Engineer: The target is a helix-turn-helix transcriptional regulator from Eubacteriales, possibly just one domain of it.

Target sequence: MNVTYKKLWKLLIDKQITAADIRRATELSSCTMSKLRHDEPVSITVLLKVAAVLDCDISDMCEFEKSSVDR

Starting nanobody: DVQLQESGGGSVQAGGSLTLSCTASGLSFIGYKMGWYRQAPGKERELIATINFVRKINYKDSVQGRFIITRDNTGDNTKSTVTLQMNRLKPEDTAVYYCNTRRELTGVETWGQGTRVTVSS

Co-folded model of the target and the binder:
Amino acid sequence: MNVTYKKLWKLLIDKQITAADIRRATELSSCTMSKLRHDEPVSITVLLKVAAVLDCDISDMCEFEKSSVDR
Amino acid sequence: DVQLQESGGGSVQAGGSLTLSCTASGLSFIGYKMGWYRQAPGKERELIATINFVRKINYKDSVQGRFIITRDNTGDNTKSTVTLQMNRLKPEDTAVYYCNTRRELTGVETWGQGTRVTVSS
């Protein structure tokens, strides 16, 4: 079971918002932004910050998916 | 850092329309809510309408259906313009209208200087 942030990145594209914009608005570290880009788990606190800035719910930003290759 | 430039306002007869405009600049407005408040003489400042950068809107009930707020972000999101179209104006809409920005993450606000709107019966 893996997390994906595909929904987050699609939402940003639809709203014409860059990753740099989100980083500035949320004050997240570059390390945390890299985890979001590479579908790595982040703390719930990180997701709360992004949801507050985007005025959305966690379900709008991520979902769990079954791994077809466990790597 | 935030710079607000308001325009619009003035006097109009009851039933008329006015459009207020506010341009925020000076930094990135991703994650900022923008809106309009008003204050009539002897009354507390009240929220009229807000719009966040993803264009989610909230209106005060008394203006729902008469006022329309829109937001246009230009450049690389370093300039945001909000517009309040006020239709079917009533004398009770007479007030000084203030543009406001609020950073969602911190709650830090910036206020415009205010624009007077007078509605005559």

How does the nanobody sit on it?

Analyst: The prediction cannot place it reliably. All structures here are computed, as is every verdict on whether a change strengthens, weakens or maintains binding. Residues are numbered sequentially along each chain, without an antibody numbering scheme. Mutations are always in the nanobody, and each mutant is compared with the parent sequence, the best design so far.

Engineer: What does p.Val54Ala/p.Arg103Asn/p.Leu105Gln do?

Analyst: It ranks lower. It trims a side chain in CDR2, and removes a positive charge and a hydrophobic group from CDR3. Neither design settles on the target, so contacts cannot explain the drop.

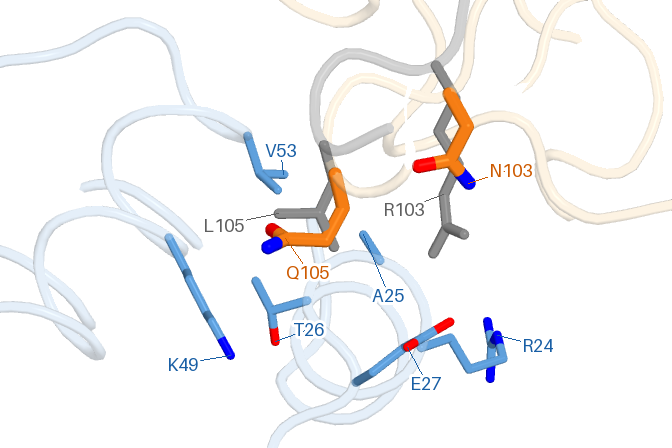
Close-up of p.Arg103Asn/p.Leu105Gln with target Glu27, Lys49 and Val53, showing old side chains in gray, new ones in orange and target residues in blue. Dashes in these pictures mark polar contacts in a single prediction; a bond that most other predictions lack is treated as absent in the text.

Engineer: And p.Lys56Arg, in CDR2?

Analyst: It comes out about level. The arginine keeps the positive charge and is modelled lying against the target's Asp55 in a salt bridge, but that brings no clear advantage over the unplaced lysine.

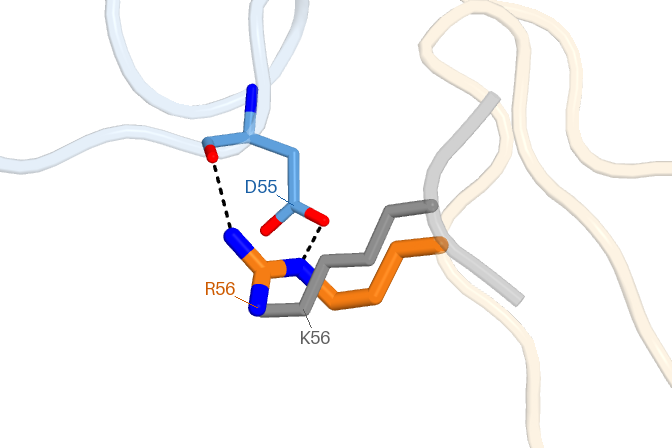
Close-up of p.Lys56Arg with target Asp55.

Engineer: How does p.Arg103Pro/p.Leu105Lys fare?

Analyst: It comes out behind in the prediction. CDR3 loses a charge at one position and gains one in place of leucine at another. The placement remains uncertain, leaving no contacts to account for the result.

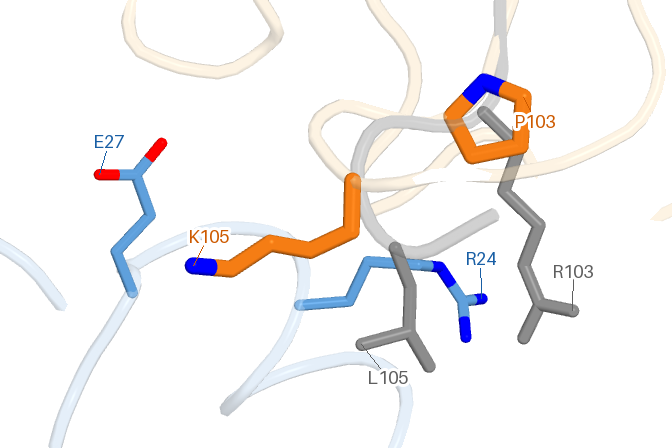
Close-up of p.Arg103Pro/p.Leu105Lys with target Arg24 and Glu27, the old binder laid onto the new pose.

Engineer: What about p.Lys56Thr?

Analyst: The ranking is essentially unchanged. A short, neutral side chain does about as well as lysine, though with no dependable pose for either, that says little about the position. The starting design remains the parent sequence.

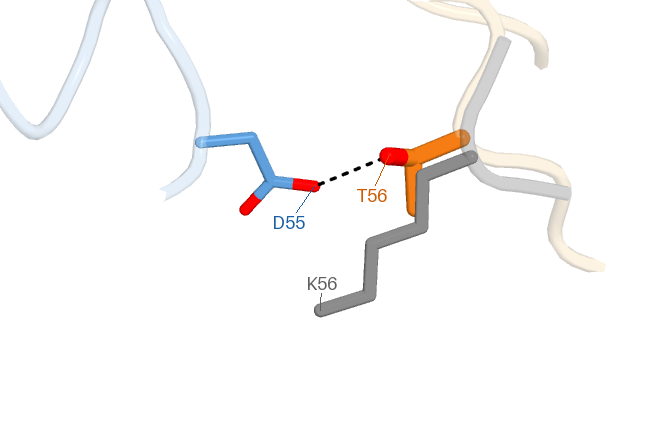
Close-up of p.Lys56Thr with target Asp55.

Engineer: What happens with p.Glu104Pro, in CDR3?

Analyst: It ranks higher and becomes the parent sequence. The nanobody now has a credible pose, with its Pro104 resting on Ala52 and Val53 of a target helix. A nonpolar ring plausibly suits that patch better than a carboxylate, and proline may also stiffen the loop.

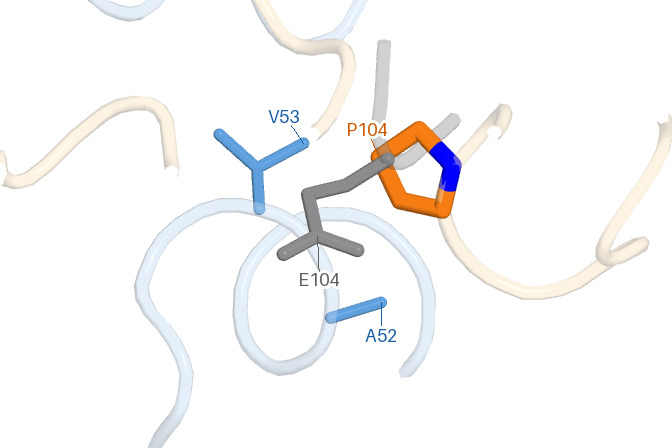
Close-up of p.Glu104Pro with target Ala52 and Val53.

Engineer: What comes of p.Ser28His/p.Ile30Lys/p.Phe53Tyr?

Analyst: It falls far behind, and the pose becomes unreliable. In the parent sequence, CDR1's Ser28 touches target Glu27, while Ile30 lies against target Arg24 and Ala25. CDR2's Phe53 covers target Ile17, Asp21, Ala25, Val53 and Leu54. A lysine beside arginine, or a hydroxyl on that largely nonpolar surface, could be costly, but the effects cannot be separated.

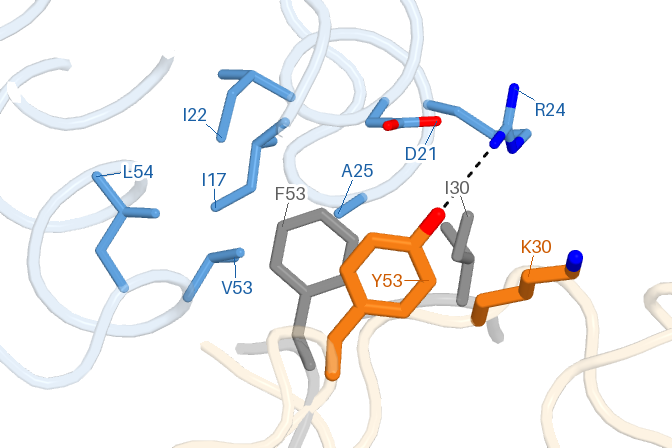
Close-up of p.Ile30Lys/p.Phe53Tyr with target Ile17, Arg24, Ala25 and Val53.

Engineer: And p.Phe53Trp/p.Lys56Ser/p.Leu105Trp?

Analyst: It ranks much lower, with no trustworthy placement. Serine cannot keep the salt bridge that the parent sequence's Lys56 makes with target Asp55. Tryptophan may crowd the site of the nanobody's Phe53, or that of its Leu105, which only grazes target Leu48 and Ala52. Any of these could contribute.

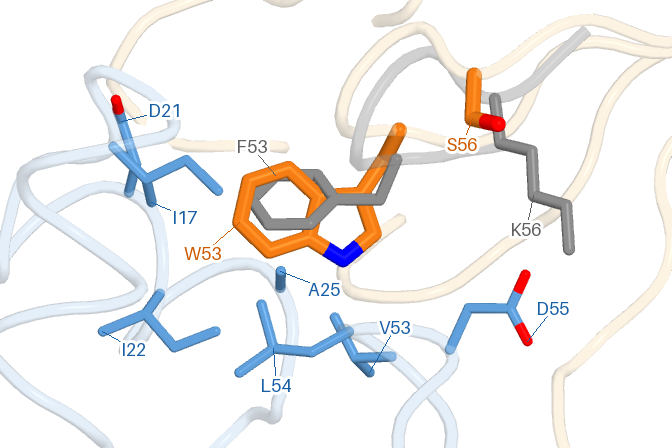
Close-up of p.Phe53Trp/p.Lys56Ser with target Ile17, Val53 and Asp55, the mutant laid onto the earlier design's pose.

Engineer: Where does p.Val54Leu/p.Arg103Asn/p.Pro104Phe land?

Analyst: Far behind in the prediction, and without a settled pose. The nanobody's Val54 sits against target Lys15 and Leu54 in the parent sequence, and leucine is a modest enlargement. I suspect the CDR3 mutations more, since they remove both the proline and Arg103's salt bridge to target Glu27, but neither is isolated.

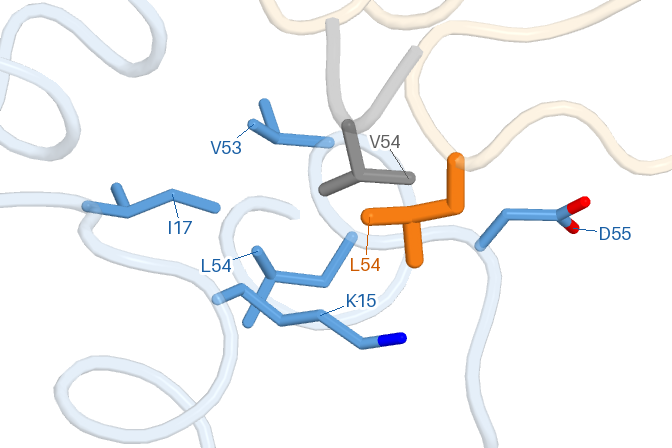
Close-up of p.Val54Leu with target Lys15, Ile17 and Leu54.

Engineer: What is the result of p.Val54Trp/p.Leu105Phe?

Analyst: It comes out far ahead and is the new parent sequence. The nanobody's Trp54 keeps valine's contacts, reaches target Ile17, and hydrogen-bonds to the backbone of target Val53 and Leu54. Its Phe105 lies against target Leu48 and Lys49, where leucine made only glancing contact. Both rings appear to cover nonpolar surface, including the hydrocarbon stems of lysines.

The pose also shifts. The nanobody's Ile30 trades target Arg24 for Asp21, its Phe53 leaves target Ile17 and Asp21, and its Asp76 approaches the similarly charged target Asp21. The gain belongs to the pair of mutations together.

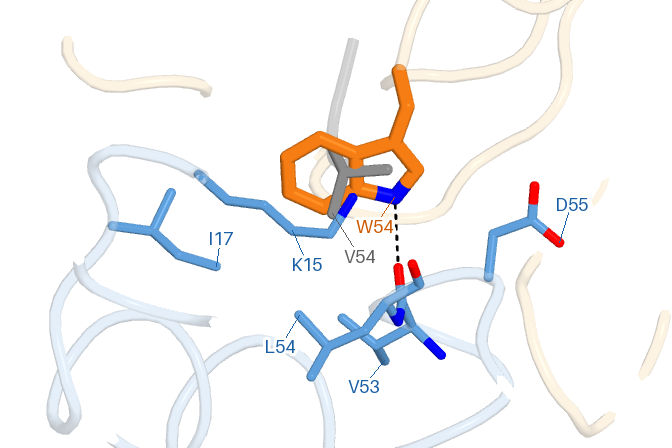
Close-up of p.Val54Trp with target Lys15, Ile17, Val53 and Leu54.

Engineer: What does p.Lys56Arg do in this background?

Analyst: It ranks about the same, so the lysine stays. Either side chain forms the salt bridge with target Asp55. The nanobody's Asp76 is no longer close to target Asp21, but relieving that possible repulsion makes no evident difference.

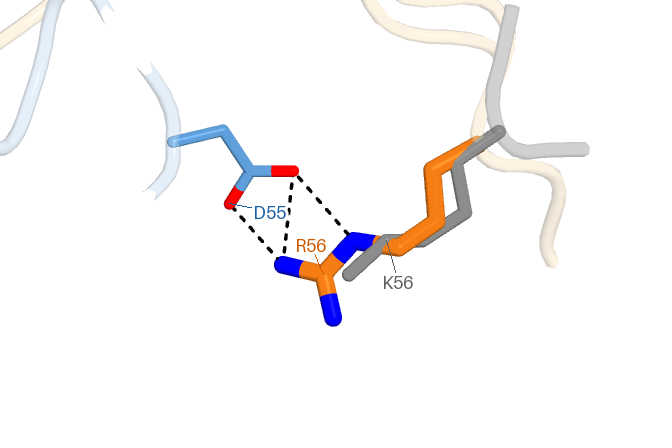
Close-up of p.Lys56Arg with target Asp55.

Engineer: And p.Ile30Leu/p.Lys56Arg?

Analyst: The prediction is roughly a tie, and the parent sequence stands. The nanobody's Leu30 keeps isoleucine's contacts with target Asp21 and Ala25 and extends to Ile17 and Val53. Arginine behaves as before. Touching more of the target does not by itself lift the ranking.

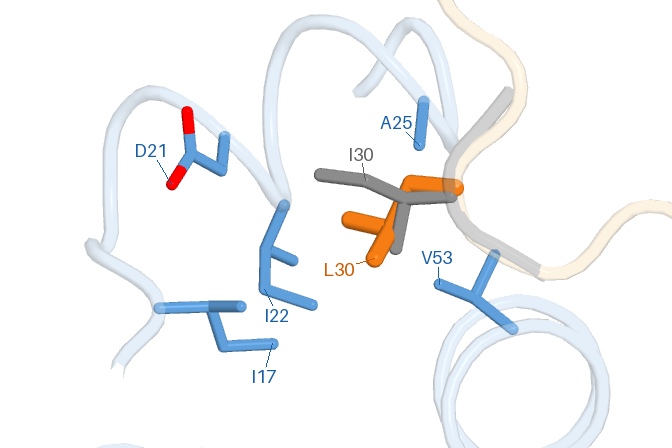
Close-up of p.Ile30Leu with target Ile17, Asp21, Ala25 and Val53.

Engineer: How does p.Trp54Phe compare?

Analyst: It ranks lower. Phenylalanine still meets target Lys15, Ile17 and Leu54, and adds Asp55, but the backbone hydrogen bonding disappears. Tryptophan has a larger ring and an NH that can donate to a carbonyl, so this single mutation suggests that the site rewards more than aromatic character.

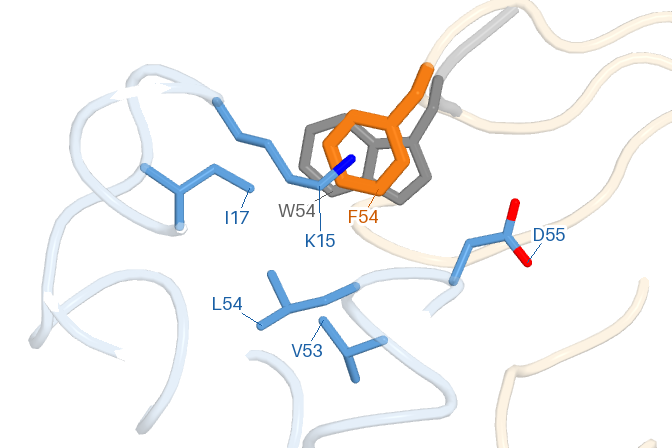
Close-up of p.Trp54Phe with target Lys15, Ile17, Val53 and Leu54.

Engineer: What about p.Asn52Gly/p.Arg103Asn/p.Pro104Ala?

Analyst: It drops a long way, and its placement is uncertain. The nanobody gives up Asn52's hydrogen bond from CDR2 to target Asp55, Arg103's salt bridge to target Glu27, and the proline ring on target Ala52 and Val53. Glycine and alanine may also loosen the loops. Which loss matters most is unresolved.

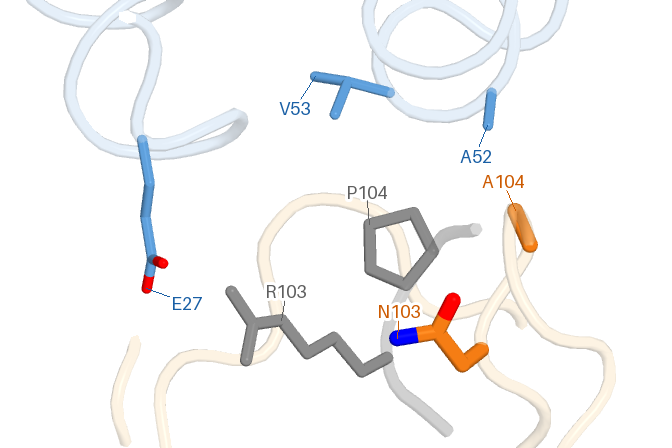
Close-up of p.Arg103Asn/p.Pro104Ala with target Glu27, Ala52 and Val53.

Engineer: How does p.Ile30Asn/p.Arg103Tyr rank?

Analyst: Much lower, and the model can no longer position it with confidence. Asparagine puts a polar amide where the nanobody's Ile30 meets target Asp21 and Ala25, and tyrosine has no positive charge for target Glu27. Lost nonpolar contact, lost charge pairing or both could be responsible.

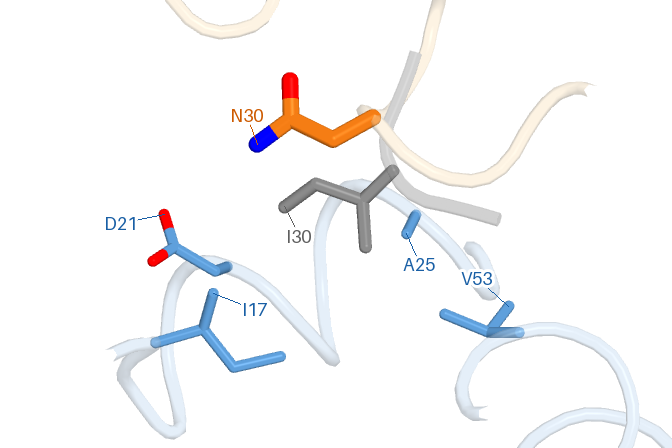
Close-up of p.Ile30Asn with target Asp21 and Ala25, the mutant laid onto the earlier design's pose.

Engineer: What does p.Ile30Ser/p.Gly31Tyr do to CDR1?

Analyst: The mutant comes out far behind, with no reliable pose. Serine removes most of isoleucine's nonpolar bulk. The nanobody's Gly31 just brushes target Ala52 and Val53, so there may be too little room for tyrosine, or the loop may need glycine's flexibility.

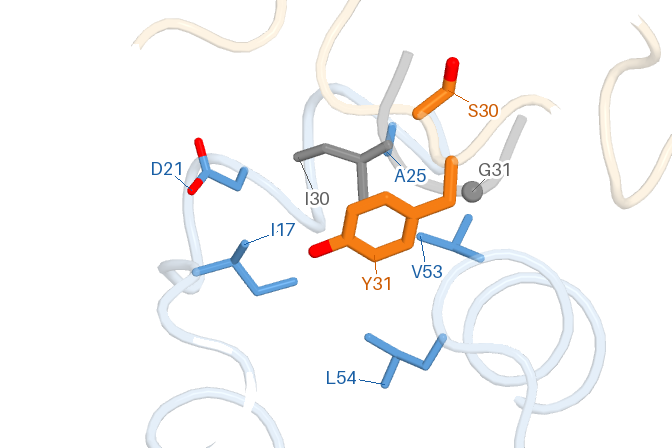
Close-up of p.Ile30Ser/p.Gly31Tyr with target Asp21, Ala25 and Val53, the mutant laid onto the earlier design's pose.

Engineer: And p.Ser28Leu/p.Asn52Trp?

Analyst: That ranks far lower and loses its defined placement. The nanobody's Ser28 has only slight contact with target Ala25, so there seems little to lose there. Replacing its Asn52 puts a bulky ring where a small amide hydrogen-bonds to target Asp55. That looks the likelier cause, though the leucine cannot be cleared.

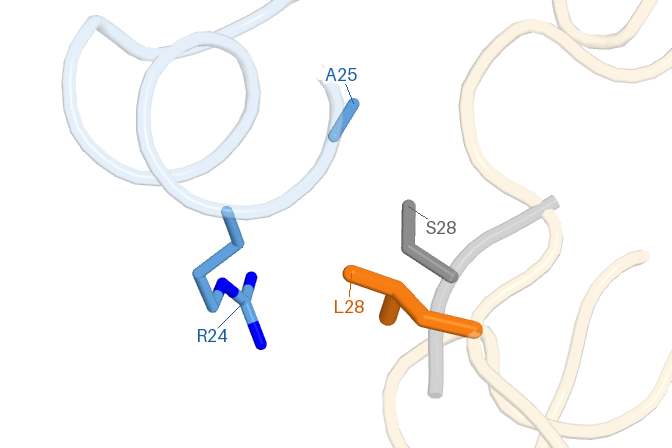
Close-up of p.Ser28Leu with target Arg24 and Ala25.

Engineer: What happens with p.Phe105Ile?

Analyst: It comes out behind. Isoleucine keeps target Lys49 but exchanges Leu48 for Thr26. Elsewhere, the nanobody's Ile30 loses target Ala25, its Lys56 loses the salt bridge, and its Asp76 moves away from target Asp21. The flat ring seems to help seat the whole nanobody in a way that this branched side chain does not.

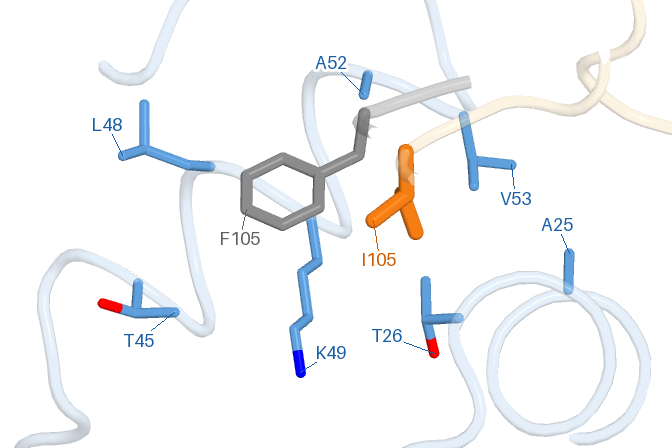
Close-up of p.Phe105Ile with target Thr26, Leu48 and Lys49.

Engineer: How does p.Ser28Tyr/p.Ile30Leu/p.Lys56Arg do?

Analyst: It ranks higher, and all three mutations are kept. Where serine scarcely reaches target Ala25, the nanobody's Tyr28 lies along target Arg24 and Ala25 and hydrogen-bonds to Asp21. Its Leu30 and Arg56 repeat their earlier contacts, and its Asp76 again sits clear of target Asp21. Since p.Ile30Leu/p.Lys56Arg alone comes out level, tyrosine appears to supply the gain, at least alongside those two. Its ring and hydroxyl suit a helix face that mixes nonpolar surface with charges.

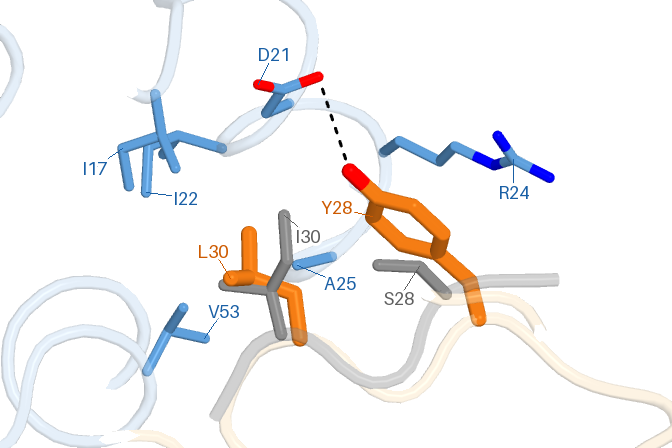
Close-up of p.Ser28Tyr/p.Ile30Leu with target Ile17, Asp21, Arg24 and Ala25.

Engineer: Which design is best overall?

Analyst: That last mutant, which carries p.Ser28Tyr/p.Ile30Leu/p.Val54Trp/p.Lys56Arg/p.Glu104Pro/p.Leu105Phe relative to the start. It ranks far above the starting design and has a confidently predicted interface, although whether it really binds is unknown.

Final sequence: DVQLQESGGGSVQAGGSLTLSCTASGLYFLGYKMGWYRQAPGKERELIATINFWRRINYKDSVQGRFIITRDNTGDNTKSTVTLQMNRLKPEDTAVYYCNTRRPFTGVETWGQGTRVTVSS

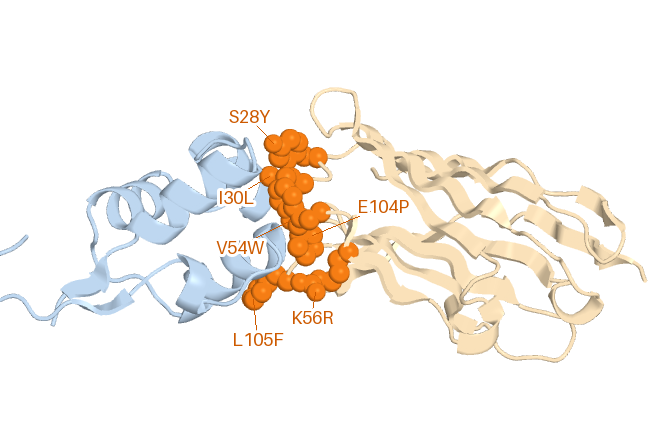
The whole final complex, with the target in pale blue, the binder in pale orange and side chains that differ from the start as orange spheres.

Engineer: So what does this target want from a binder?

Analyst: The predictions favor rings on its nonpolar helical surface, supported by polar contacts. The clearest evidence is for the nanobody's Pro104 on target Ala52 and Val53, its Trp54 against target Lys15, Ile17 and Leu54 with backbone hydrogen bonding, its Phe105 on target Leu48 and Lys49, and its Tyr28 along target Asp21, Arg24 and Ala25. At nanobody position 30, isoleucine and leucine serve about equally.

The target's acidic loop residues are met by complementary partners: Glu27 by the nanobody's Arg103, and Asp55 by its Asn52 and either lysine or arginine at 56.

The predictions disfavor glutamate at nanobody position 104, phenylalanine in place of Trp54, and isoleucine in place of Phe105. They also argue against making position 30 polar, enlarging Gly31 or Phe53, and replacing Asn52 or Arg103, though those warnings are less certain because each rests on mutants with several mutations at once.